Q: The target is a Flavobacteriaceae secreted and surface protein containing fasciclin-like repeats.

Target sequence: MKIKNYVGVAFTAVALFIGQATFAQYDKAEKTIVETAIATEDLSTLVAAVKAADLVDALSSEGPFTVFAPTNTAFEALPEGTVTTLLKPENKSALAGILTYHVVSGDVKAADVLQLIENGNATVETLAGGTLTFWTKDGKAYVQDENENSAEIIMPNVATSNGTVHVINSVLLPKK

Starting nanobody: EVQLVESGGGLVQAGGSLRLSCVASGITRPPVYAAWYRQPPGNERDWVATIFGGVTVYADSVKGRFTVSRDNAKNTLYLQMNSLEPEDTATYYCWDQRNQIWGQGTLVTVSS

In silico complex, binder last:
């Protein structure tokens, strides 16, 4: 029987064996995902959102996680007042839903994204239960949300101590 | 070695409540994230709720009616289901993303 949520299972097996000593040599990141985002000026709106949703401790845990991190400009492209509204305490649950939609369990690198696309089943499940779909055009990689809106991955493979960050140019939104 | 066992399912009338439990064995530490899914008869498995650290996220269809919680001392994930509707009829599964395993499921039937 096919189950919609079998997405993402394929990636946990791929990460097991390549990176023992070599991983530590190439990618010894000292900062967590959250610390890396704090150090990145273009991600300051995302950091404010993560703090407002009480996700700092969760995203600082052992992982691995993959985060699709919208830039400040990506947040600014949302309808006027959207970010301000989401940051209000009464909207913490909605904000958490949007933020966890940007998080995938496991370590999904750009090479894994390209492999998924080549295999014709380029869908992964997020921590919010919805899916993201990857595609490429003209040498660029994109991630599409469940509303069929796509964000470009503008800086892939930002290494952290507990996962990988891919910087994107639009905010991903789960289907209502 | 790692196993998840759901319990607490059963037959309940619409408007009723049930509390599901998912007990994890073979683990030494609670995972940072876990989730509840459900599979209605003849349909695909749908996401219900996630607990991620201390933060909970719910599918729109259950928001306000279902509450996920966790007792780390007992390695148990709970799903409190209130105001049950016939559309909530499904086999309910817990999911441990760290180990990529499902429980065996517990059937919930909501009669009208």

A: Every structure and outcome here comes from computation, so better or worse refers to a predicted interface, not a measured affinity.

Q: Numbering each chain sequentially, what happens when the first trial changes the binder's glutamine 97 to tyrosine?

A: The change is predicted to diminish binding. Gln97, in CDR3, rests against the target's Ser105, and with tyrosine there the binder has no reliable placement. A rigid ring may fit poorly where a slim, flexible amide lies. The starting design stays as the reference, the design on which changes are made and judged.

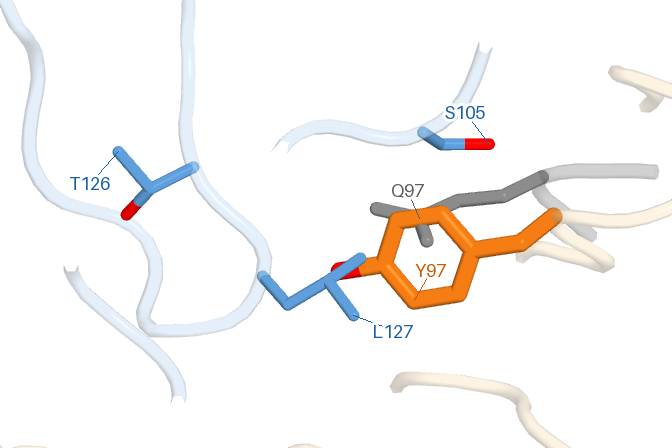
Binder glutamine 97 to tyrosine, with the old side chain gray, the new one orange, and target Ser105, Thr126 and Leu127 blue. Here and below, any dashes link polar atoms that lie close in one sampled model; the text goes by what most predictions agree on, which may be fewer bonds.

Q: What about tyrosine 33 to lysine, in CDR1?

A: This too is predicted to diminish binding. Tyr33 lies against the target's Phe65, Ser105 and Leu127 and hydrogen bonds to Ser105. The lysine variant cannot be positioned with confidence, probably because a narrow, charged chain is a poor substitute for a ring beside hydrophobic residues.

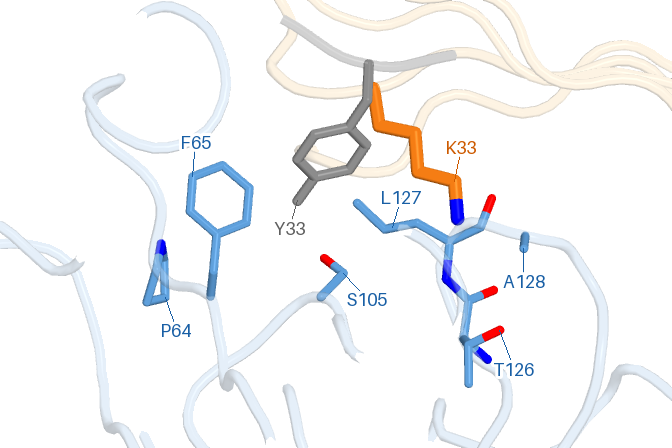
Tyrosine 33 to lysine, overlaid on the earlier pose, near target Phe65, Ser105 and Leu127.

Q: And phenylalanine 52 to valine, in CDR2?

A: Diminished binding is the prediction. Phe52 covers a hydrophobic patch formed by the target's helical Leu55, Ala58 and Leu59, together with Phe65 and Leu127. With valine, no dependable complex emerges. It is also hydrophobic, but likely too short to span the patch.

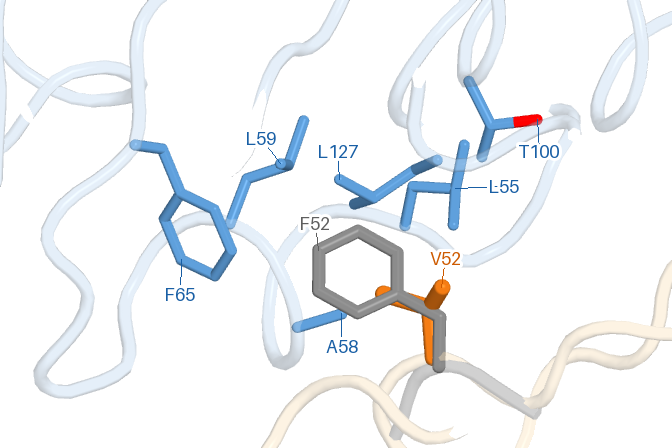
Phenylalanine 52 to valine, among target Leu55, Ala58, Leu59, Phe65 and Leu127.

Q: How does tyrosine 33 to tryptophan fare?

A: It is predicted to boost binding greatly, and this design becomes the reference. Trp33 keeps the contacts with target Phe65, Ser105 and Leu127 and adds Val104, though tyrosine's hydrogen bond to Ser105 is lost. The binder also shifts, and CDR3 gains hydrogen bonds: Gln97 to the target's Pro64 backbone and Ser105, and Gln100 to Ser105. The benefit plausibly comes from both the broader ring and these new polar contacts.

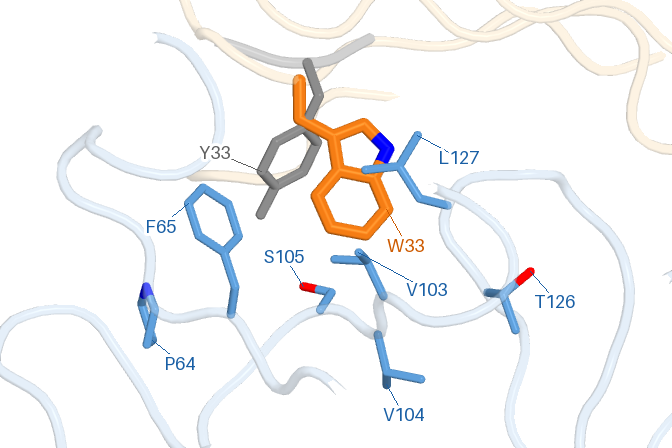
Tyrosine 33 to tryptophan, beside target Phe65, Val104, Ser105 and Leu127.

Q: With Trp33 in place, what does glutamine 97 to tyrosine do?

A: Here it is predicted to diminish binding sharply. Gln97 now hydrogen bonds to the target's Pro64 backbone and Ser105, and replacing it leaves the binder's position uncertain. An amide can donate and accept hydrogen bonds through separate atoms, a geometry that tyrosine probably cannot reproduce.

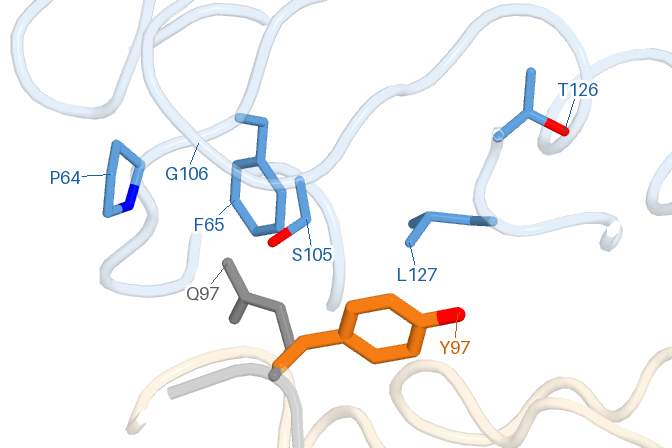
Glutamine 97 to tyrosine, near target Pro64, Phe65 and Ser105.

Q: What comes of arginine 29 to histidine, in CDR1?

A: Predicted binding is much diminished. In the reference, Arg29 forms a salt bridge with Glu62 in a target loop, whereas His29 makes no lasting contact. Histidine is shorter and mostly uncharged at neutral pH, so it likely lacks both the reach and the attraction.

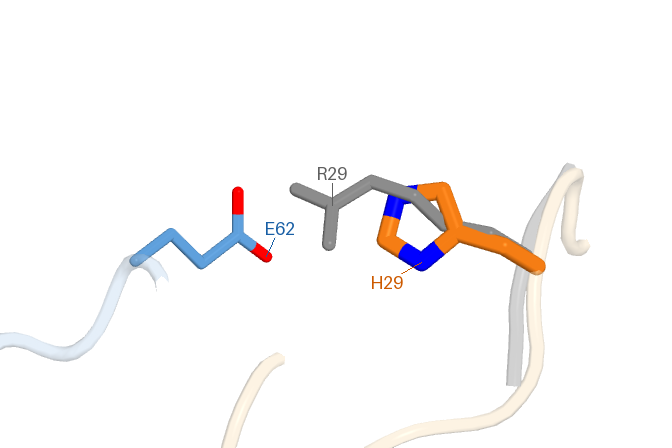
Arginine 29 to histidine near target Glu62, with the earlier binder overlaid on the new pose.

Q: And valine 32 to isoleucine, in the same binder loop?

A: That is predicted to diminish binding by a wide margin. Both side chains touch the target's Ala58 and Ser61, so the contacts do not explain the result. Even one extra carbon can matter in these predictions.

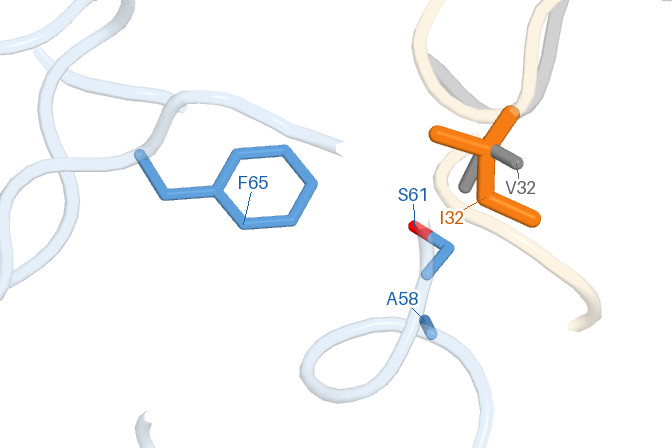
Valine 32 to isoleucine, beside target Ala58, Ser61 and Phe65.

Q: What does glutamine 100 to lysine do in CDR3?

A: The prediction is strongly diminished binding. Gln100 hydrogen bonds to the target's Ser105, which lysine only grazes. The binder's Gln97 also loses its bond to the target's Pro64 backbone. A new contact between binder Asp60 and target Lys176 apparently does not make up for these losses.

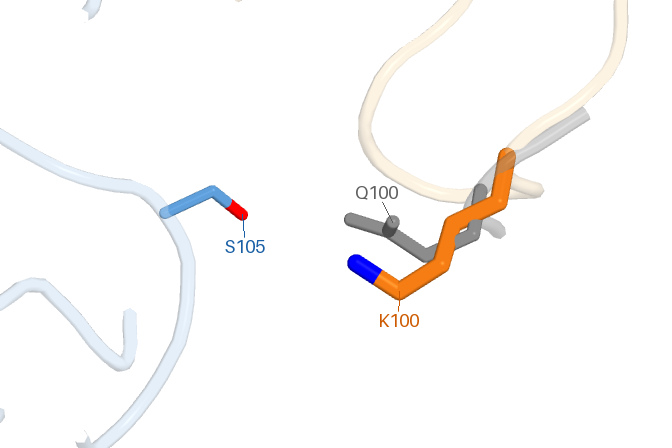
Glutamine 100 to lysine, beside target Ser105.

Q: How about threonine 50 to serine, in CDR2?

A: A large boost to binding is predicted, so the reference now carries both Trp33 and Ser50. Thr50 hydrogen bonds to the backbone of the target's Leu127 and also presses against that residue. Serine keeps the bond without the packing. It lacks threonine's methyl group, which may relieve crowding or let the hydroxyl settle at a better angle.

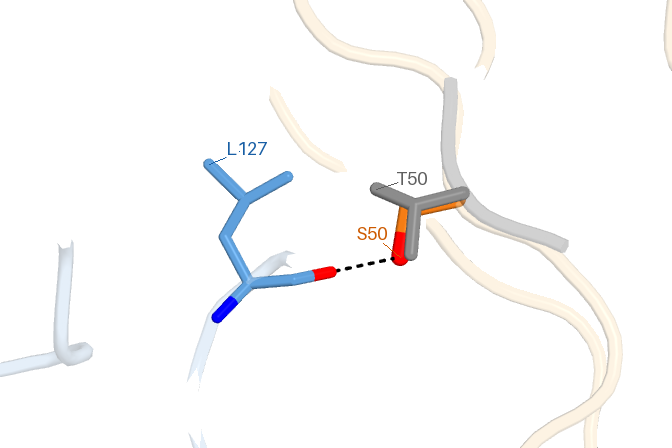
Threonine 50 to serine, beside target Leu127.

Q: On this reference, what is the result of glutamine 97 to tyrosine?

A: Once more it is predicted to diminish binding heavily. Gln97 still bonds to the target's Pro64 backbone and Ser105, and the tyrosine variant finds no convincing fit. Since tyrosine also loses in the starting design, which lacks those bonds, its bulk or shape is probably part of the problem.

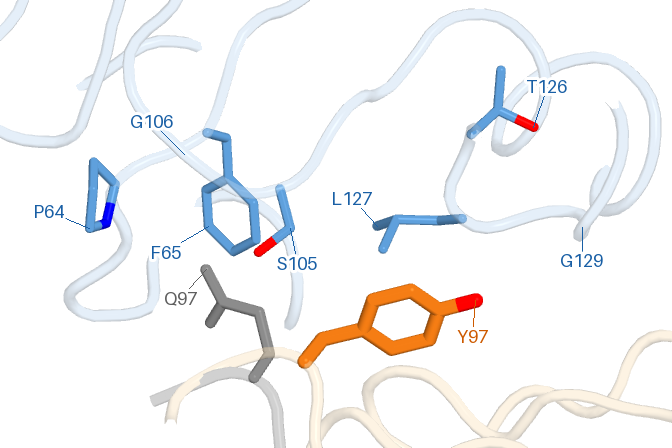
Glutamine 97 to tyrosine, with target Pro64, Ser105, Gly106 and Leu127.

Q: And glutamine 100 to lysine, now alongside Ser50?

A: Binding is predicted to diminish. The hydrogen bond from Gln100 to target Ser105 disappears, and lysine holds no consistent contact in its place. Both trials of this change suggest that a neutral amide suits the serine better than a long, charged chain.

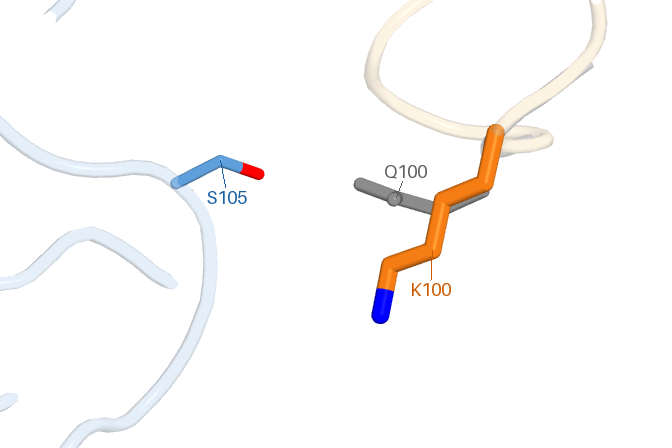
Glutamine 100 to lysine, shown with target Ser105.

Q: What follows from phenylalanine 52 to glycine?

A: The change is predicted to diminish binding severely. It removes the ring that touches target Leu55, Ala58, Leu59, Phe65 and Leu127, and no trustworthy arrangement of the two proteins remains. As with valine, the likely cause is an uncovered hydrophobic patch, and glycine may also loosen CDR2.

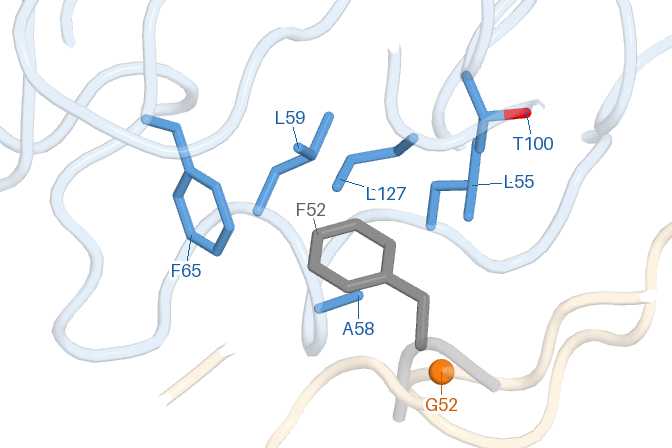
Phenylalanine 52 to glycine, among target Leu55, Ala58, Leu59, Phe65 and Leu127.

Q: What about valine 55 to phenylalanine, also in CDR2?

A: Greatly diminished binding is predicted. The binder's Val55 touches the target's Leu55, while phenylalanine lies against target Ala96 and Thr100 instead. Binder Ser50 loses its hydrogen bond to the Leu127 backbone, and binder Val57 loses contact with Thr100. The larger ring seems to find room at its neighbours' expense.

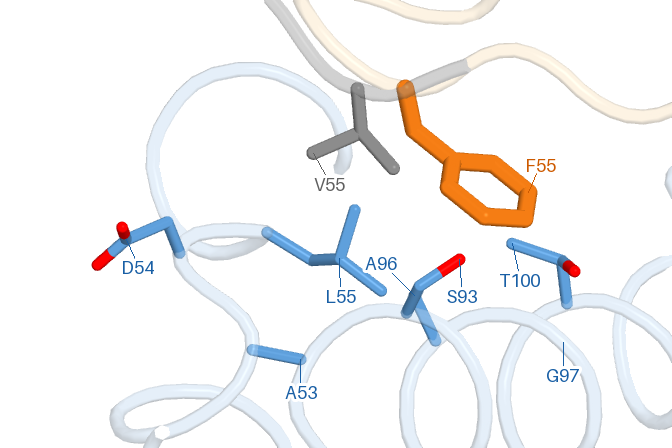
Valine 55 to phenylalanine, near target Leu55, Ala96 and Thr100.

Q: How does tryptophan 33 to leucine turn out?

A: It is predicted to diminish binding steeply. Trp33 spans target Phe65, Val104, Ser105 and Leu127, whereas the leucine variant has no well-defined placement. Taken with the lysine and tyrosine versions, this suggests that the position needs a broad aromatic face, and that being hydrophobic is not enough.

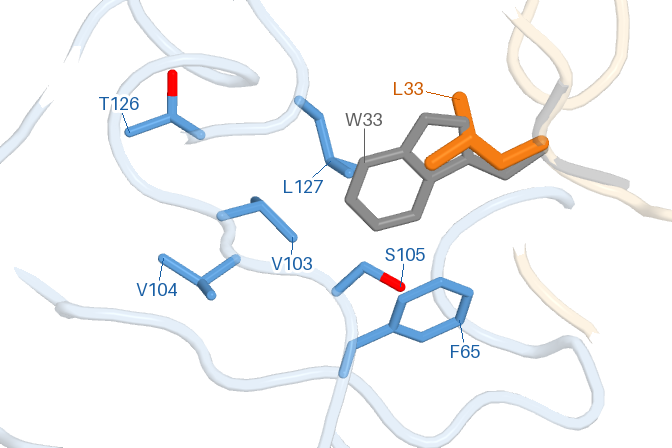
Tryptophan 33 to leucine, beside target Phe65, Val104, Ser105 and Leu127.

Q: And serine 50 to phenylalanine?

A: Predicted binding diminishes greatly. Phenylalanine has no hydroxyl to replace Ser50's bond to the target's Leu127 backbone, and the modelled complex becomes unreliable. With serine also favored over threonine, the space here is probably too tight for a ring.

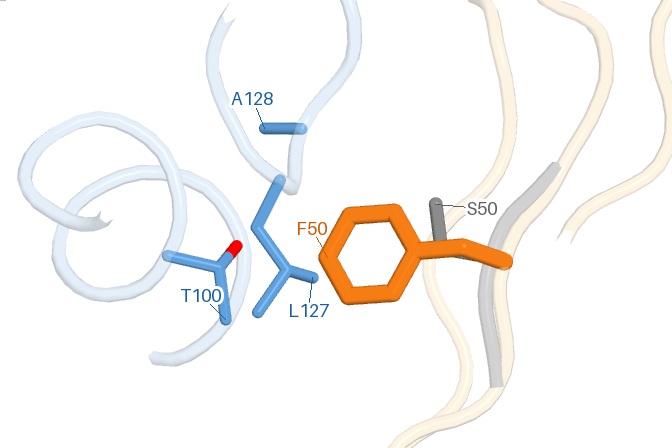
Serine 50 to phenylalanine, overlaid on the earlier pose, near target Thr100, Leu127 and Ala128.

Q: Which design is best overall?

A: The one carrying tyrosine 33 to tryptophan and threonine 50 to serine. Together they are predicted to boost binding far beyond the start, and the interface is modelled with confidence.

Final nanobody: EVQLVESGGGLVQAGGSLRLSCVASGITRPPVWAAWYRQPPGNERDWVASIFGGVTVYADSVKGRFTVSRDNAKNTLYLQMNSLEPEDTATYYCWDQRNQIWGQGTLVTVSS

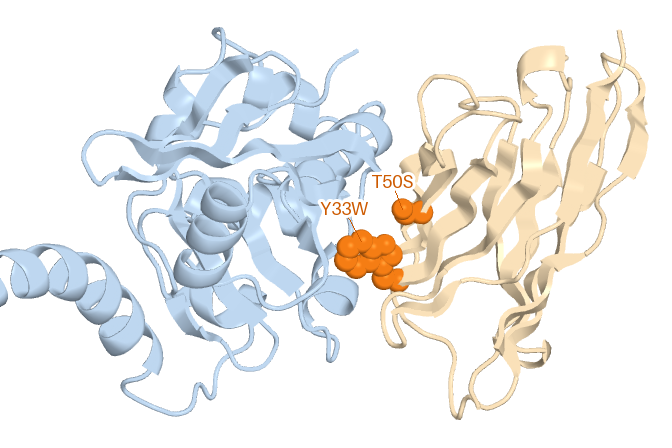
The whole complex, with the target pale blue, the binder pale orange, and the changed side chains Trp33 and Ser50 as orange spheres.

Q: What does this target want from a binder?

A: The predictions favor aromatic side chains over the target's Phe65 and Leu127: tryptophan at binder position 33, and phenylalanine at 52, which also reaches the nearby helical residues. Beside them, they favor a small hydroxyl at 50 to bond with the Leu127 backbone, and compact valines at 32 and 55.

Around that core, they favor glutamines at binder positions 97 and 100 for hydrogen bonds to target Ser105, and an arginine near target Glu62. Binder Arg29 supplies that salt bridge in an earlier reference, and Arg98 does in the final design. Other contacts go untested: framework Tyr37 bonds to target Glu125, framework Trp47 covers target Ala128 and Gly129, and CDR2's Val57 meets target Thr100 and Ala128.

In the binder, the predictions argue against giving up the rings at 33 and 52, adding bulk at 32, 50 or 55, and placing histidine at 29, tyrosine at 97 or lysine at 100.